Interviewer: The target is a DUF2188 domain-containing protein: MSIFATITDLSSGEVIERLGPFESATEGRTACAKAAGAVLMWQRAGYSWEAKEGGRVYQVPRDTVLEPEQE

The starting antibody Fv, numbered sequentially along each chain, is: VH: QVQLVESGGGVVQPGRSLRLSCAASGFTFSSYDMHWIRQSPGKGLEWVAIIFFLESVKYYADSVKGRFTISRDNSKNTLYLQMNSLRAEDTAVYYCAKNLKVPGLFGYYMDVWGQGTTVTVSS VL: DIQMTQSPSTLSTSVGDRVTITCRASQSISSNLAWYQQKPGKAPKLLIYKASTLQSGVPSRFSGSGSGTEFTLTISSLQPDDFATYYCQQDYDGTTFGQGTKLEIK

Designer: All structures and binding effects here are predictions from computer-modelled interfaces, not measurements.

Interviewer: Take heavy Y to R at position 59 with light Y to D at position 92. The heavy tyrosine rests against target Y47; the light one touches target R44 and shares a backbone hydrogen bond with G46. Does the pair improve binding, or is it a liability?

Designer: It's a predicted liability, so the starting design remains the incumbent. No reliable binding arrangement emerges. Replacing aromatic rings with charges may cost packing, but neither change can be blamed alone.

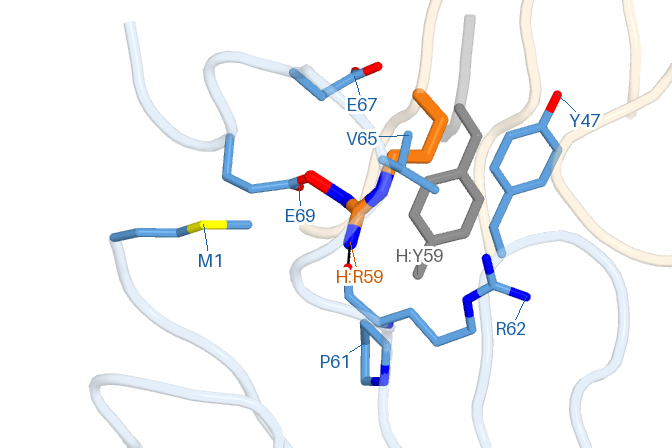
Heavy Y to R at position 59 near target Y47 and R62, with the old side chain gray, the new one orange and target residues blue. Here and below, any dashes link polar atoms that lie close in one sampled model; the discussion ignores those that don't recur across predictions.

Interviewer: In CDR-H3, heavy F106 lies against target E50, K52 and V57. Compared with the incumbent, does F to V at position 106 improve binding?

Designer: No, predicted binding is on a par, and the incumbent stays. Valine keeps target E50 and reaches A45 and Q59 instead, apparently an even trade.

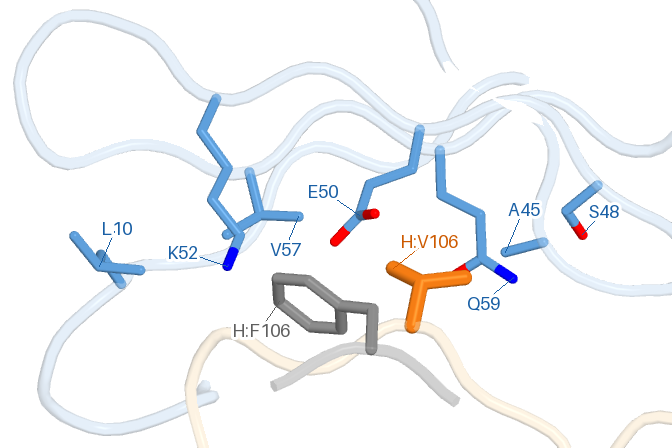
Heavy F to V at position 106, with target A45, E50, K52, V57 and Q59.

Interviewer: Combine that change with heavy L to F at position 105, where leucine makes no consistent contact. Does binding stay intact?

Designer: Yes, and it's predicted to improve, making this the incumbent. Heavy F105 just grazes target E50 and K52, V106 adds a backbone hydrogen bond to target E50, and heavy Y108 reaches target S48. Light D93 loses its salt bridge to target R44. Since valine alone is neutral, the phenylalanine seems to matter, perhaps by settling the loop alongside it.

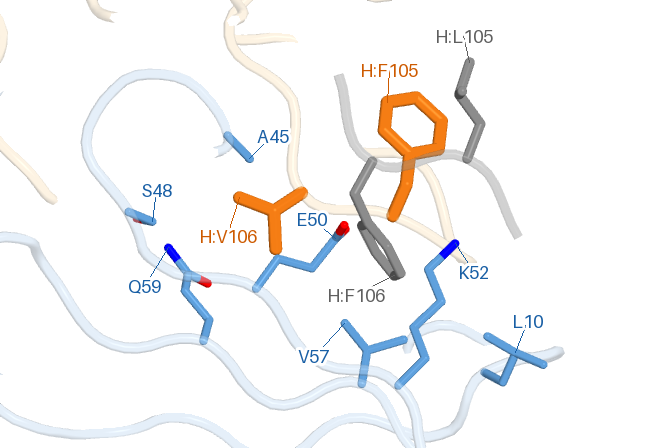
Heavy L to F at position 105 and F to V at position 106, with target A45, E50, K52 and Q59.

Interviewer: Given that faint contact with target E50 and K52, is heavy F to R at position 105 a gain or a liability?

Designer: A liability in the model, so phenylalanine stays. Arginine only brushes target E50, with no salt bridge. Despite gains elsewhere, heavy V106 loses target A45 and heavy Y108 loses target S48, suggesting that position 105 helps place its neighbours.

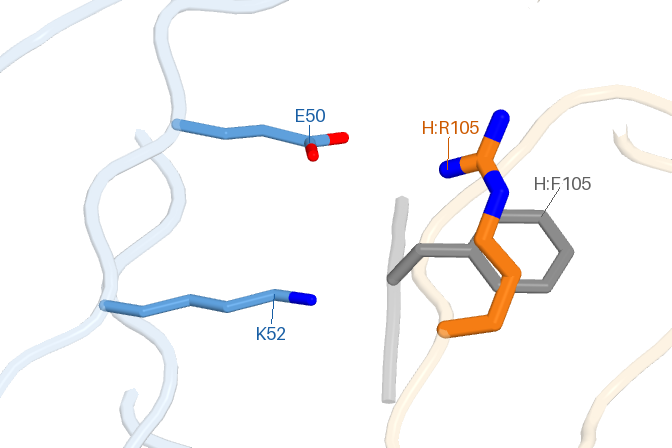
Heavy F to R at position 105, with target E50 and K52.

Interviewer: In CDR-H2, heavy Y59 touches target Y47, R62 and V65 and hydrogen-bonds to the backbones of Y47 and R62. Does Y to V at position 59 beat the incumbent?

Designer: No, computed binding is about level, and tyrosine stays. Valine cannot make those side-chain hydrogen bonds but still meets target Y47 and V65. Light D93 also regains target R44, which may compensate.

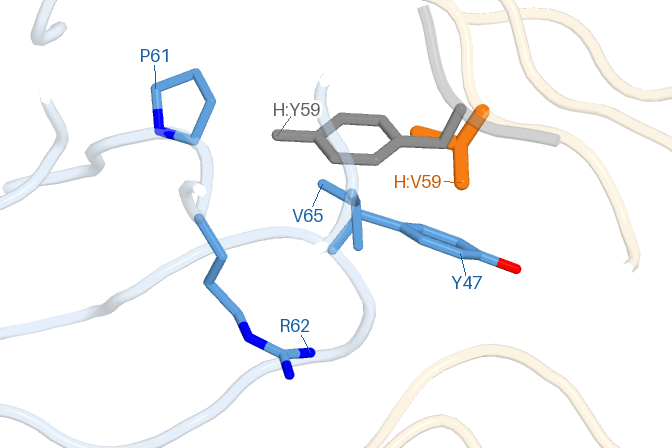
Heavy Y to V at position 59, with target Y47, R62 and V65.

Interviewer: Consider heavy S to Q at position 56 with light Y to W at position 92. The serine hydrogen-bonds to the backbone of target S2, and the tyrosine engages target R44 and G46. Does binding survive intact?

Designer: No, it's predicted to suffer, and neither is kept. Glutamine finds no lasting partner, while tryptophan holds the backbone bond to target G46 but loses R44. Either loss could be responsible.

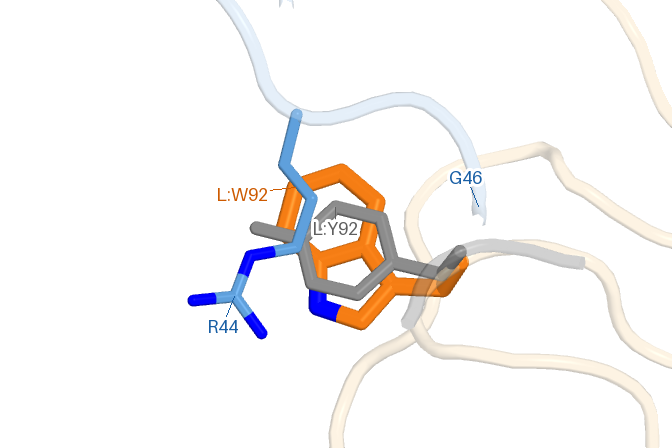
Light Y to W at position 92, with target R44 and G46.

Interviewer: Heavy F52, in CDR-H2, sits against target Y47 and P61. Does F to W at position 52 help or hurt?

Designer: It's predicted to hurt badly and is dropped. The model cannot place this variant on the target with any confidence. The larger ring system may not fit there.

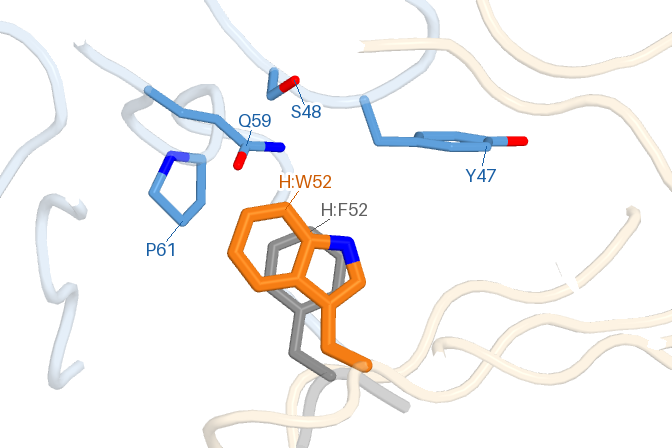
Heavy F to W at position 52, with target Y47 and P61.

Interviewer: Heavy V57, in the same loop, touches target P61. Does V to M at position 57 bind better than the incumbent?

Designer: Yes, far better by prediction, and it becomes the incumbent. Methionine keeps target P61 and extends to I3 and F4. Its long, flexible, nonpolar side chain seems to span a hydrophobic patch that valine cannot. Light D93 also recovers its salt bridge to target R44, and light T95 settles against target Y47.

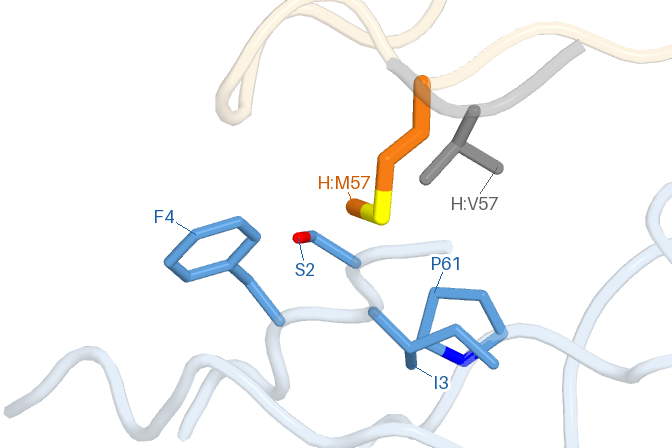
Heavy V to M at position 57, with target I3, F4 and P61.

Interviewer: Try heavy V to F at position 106 with light D to Y at position 91. The valine contacts target A45, E50 and Q59; the aspartate bonds backbone to backbone with target G46. Is binding preserved?

Designer: No, predicted binding falls sharply, so both are discarded. Light Y91 keeps its backbone bond, but heavy F106 touches only target E50 and V57 and loses the hydrogen bond to E50. Heavy E55 also leaves target F4. That implicates position 106, though this pair cannot isolate it.

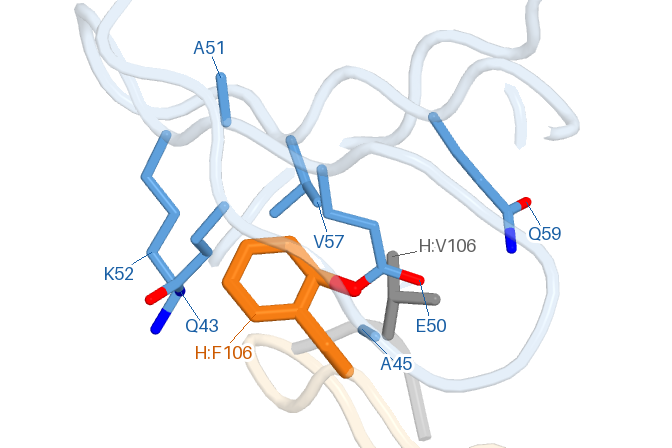
Heavy V to F at position 106, with target A45, E50, V57 and Q59.

Interviewer: Back at the ring touching target Y47 and P61, is heavy F to S at position 52 an asset or a liability?

Designer: A severe predicted liability, and it's set aside. Again there is no dependable bound structure. With both a larger residue and a small polar one faring poorly, I infer that this site needs a nonpolar group close to phenylalanine's size.

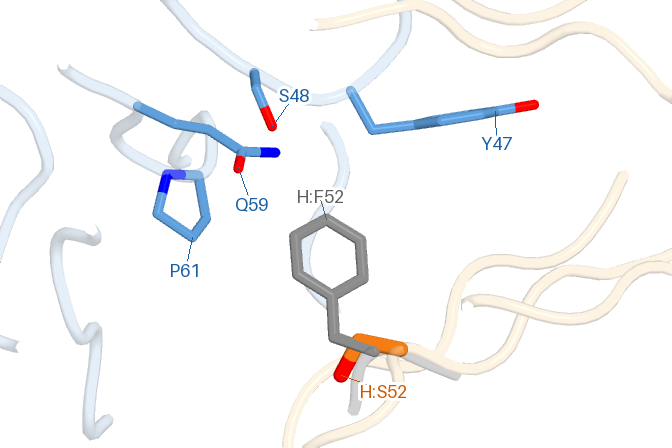
Heavy F to S at position 52, with target Y47 and P61.

Interviewer: Heavy P103, in CDR-H3, nestles against the target loop of S11, S12 and G13. Does P to G at position 103 improve on the incumbent?

Designer: No, modelled binding declines steeply, and proline stays. Glycine merely skims that loop, and heavy L54 and M57 lose target F4, with M57 losing I3 too. Proline probably supplies both a contact surface and a stiff backbone that keeps the antibody seated.

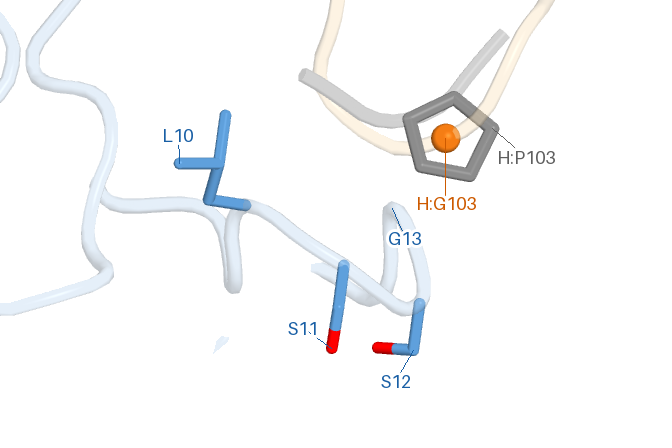
Heavy P to G at position 103, with target L10, S11, S12 and G13.

Interviewer: Heavy Y108, also in CDR-H3, covers target A45 through S48 and hydrogen-bonds to S48 and Q59. Does Y to N at position 108 leave binding intact?

Designer: No, it's expected to impair binding and isn't kept. Asparagine reaches only target G46. Light Y92 loses its bond to target G46, and light T95 loses target Y47. The ring appears to support the neighbouring light-chain contacts as well as making its own.

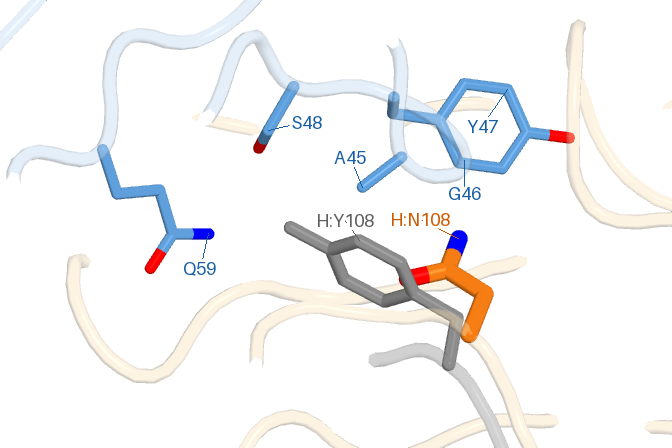
Heavy Y to N at position 108, with target A45, G46, Y47, S48 and Q59.

Interviewer: Is heavy Y to F at position 108, removing the hydroxyl that bonds to target S48 and Q59, a benefit or a liability?

Designer: A predicted benefit, giving a new incumbent. Phenylalanine still covers target A45 through S48, and heavy L54 gains target A5. Light D93's salt bridge to target R44 and light T95's hydrogen bond to target Y47 disappear. The contacts don't fully explain the gain; perhaps the hydroxyl's bonds don't repay the cost of taking it out of water.

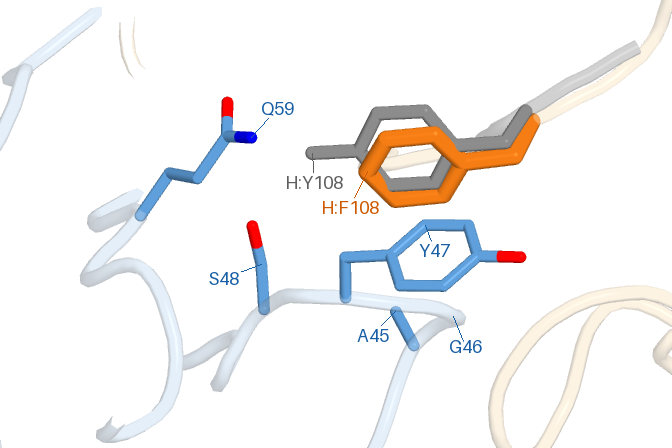
Heavy Y to F at position 108, with target A45, G46, Y47, S48 and Q59.

Interviewer: With that ring spanning target A45 through S48, how does heavy F to D at position 108 compare with the incumbent?

Designer: Predicted binding is far weaker, so phenylalanine remains. Aspartate hardly reaches target G46 and Y47, and light Y92 and T95 again lose contacts. Like asparagine, it seems too short and polar, and a charge is likely costlier still to bury.

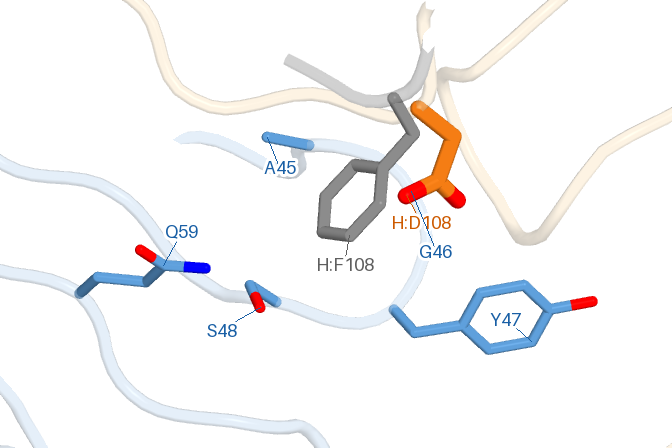
Heavy F to D at position 108, with target A45, G46, Y47 and S48.

Interviewer: Light D93, in CDR-L3, forms a salt bridge with target R62. Does D to N at position 93 leave binding intact?

Designer: Yes, essentially untouched in the prediction, and the incumbent stands. Asparagine hydrogen-bonds to target R62 instead, while heavy K65 meets target V65 and light T95 regains its bond to target Y47. A neutral polar partner seems sufficient here.

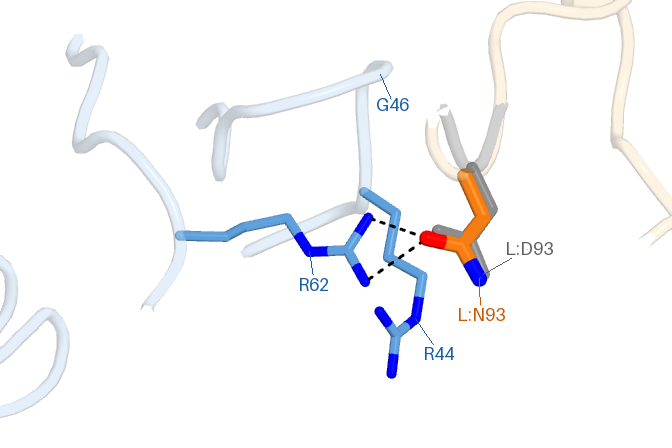
Light D to N at position 93, with target R44 and R62.

Interviewer: Now pair heavy L to F at position 54 with heavy V to F at position 106. The leucine, in CDR-H2, touches target F4, A5 and R18, and the valine touches target A45, E50 and Q59. Improvement or liability?

Designer: A large computed liability; neither carries forward. Heavy F54 shifts to target T6 and R18, and heavy E55 and M57 lose target F4. Heavy F106 keeps its bond to target E50 but trades A45 for V57. Extra bulk at either site could be displacing the antibody.

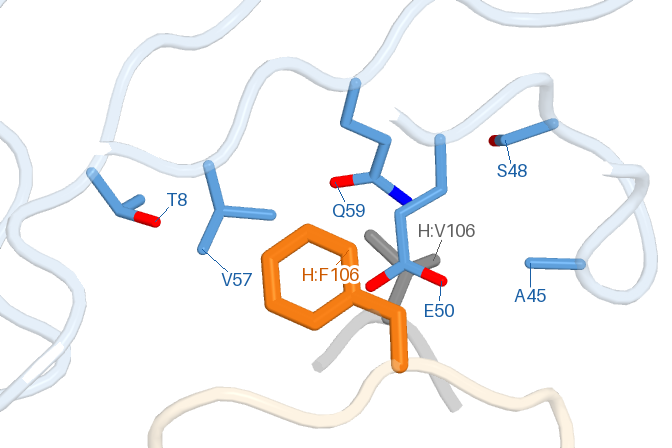
Heavy V to F at position 106, with target A45, E50, V57 and Q59.

Interviewer: Does heavy V to F at position 106 alone, replacing the valine against target A45, E50 and Q59, outdo the incumbent?

Designer: No, predicted binding drops greatly, and valine stays. Phenylalanine loses target A45, Q59 and the hydrogen bond to E50, while heavy L54, M57 and P103 each give up contact. This change could account for the poor showing of both pairs containing it. The two residues are level in the starting design, so the preference evidently depends on the changes adopted since.

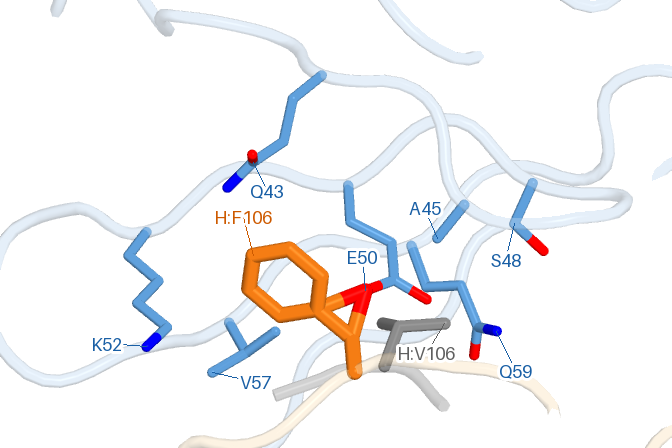
Heavy V to F at position 106, with target A45, S48, E50, V57 and Q59.

Interviewer: Heavy Y59 now touches target Y47 and T64 and hydrogen-bonds to the backbone of R62. Does Y to M at position 59 preserve binding?

Designer: No, it's predicted to impair it heavily and is rejected. Methionine touches target Y47, R62 and T64 without the hydrogen bond; heavy F52 loses target Y47, and heavy P103 loses target S11. Valine also lacks that bond yet is neutral in an earlier incumbent, so side-chain shape or the altered surroundings may matter more.

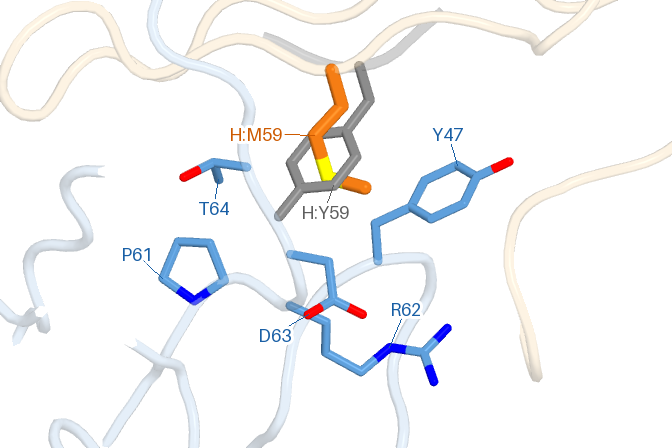
Heavy Y to M at position 59, with target Y47, R62 and T64.

Interviewer: Which design comes out best overall?

Designer: The one with heavy M57, F105, V106 and F108 and an unchanged light chain. Its modelled interface is confident, and it's predicted to bind far better than the start: VH: QVQLVESGGGVVQPGRSLRLSCAASGFTFSSYDMHWIRQSPGKGLEWVAIIFFLESMKYYADSVKGRFTISRDNSKNTLYLQMNSLRAEDTAVYYCAKNLKVPGFVGFYMDVWGQGTTVTVSS VL: DIQMTQSPSTLSTSVGDRVTITCRASQSISSNLAWYQQKPGKAPKLLIYKASTLQSGVPSRFSGSGSGTEFTLTISSLQPDDFATYYCQQDYDGTTFGQGTKLEIK

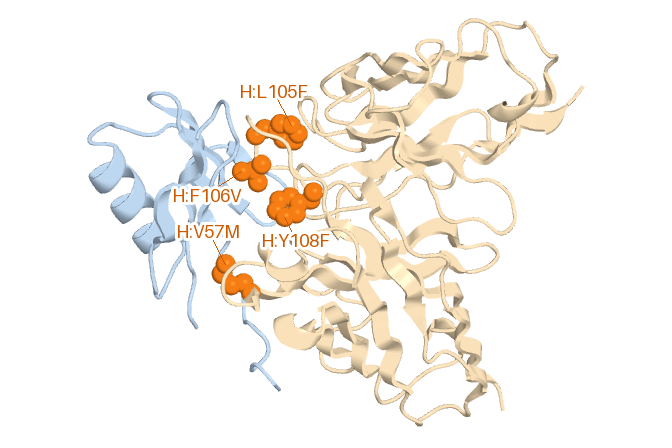
The whole final complex, with the target pale blue, the binder pale orange and side chains that differ from the start as orange spheres.

Interviewer: What does this target want from a binder?

Designer: The predictions favor nonpolar coverage around target G46 and Y47. Heavy F108 and F52 supply rings, supported by heavy W47, I50 and Y59, while light D91, Y92 and G94 bond to target G46 through their backbones. They also favor a long hydrophobic side chain at heavy 57 reaching target I3, F4 and P61, and proline at heavy 103 against the target's S11 to G13 loop. Near target E50, they prefer phenylalanine at heavy 105 beside a compact valine at 106. Opposite target R62, light 93 can be aspartate or asparagine.

The predictions argue against small polar or charged residues at heavy 108, tryptophan or serine at 52, glycine at 103, arginine at 105, methionine at 59, and restoring phenylalanine at 106 once the other changes are in place.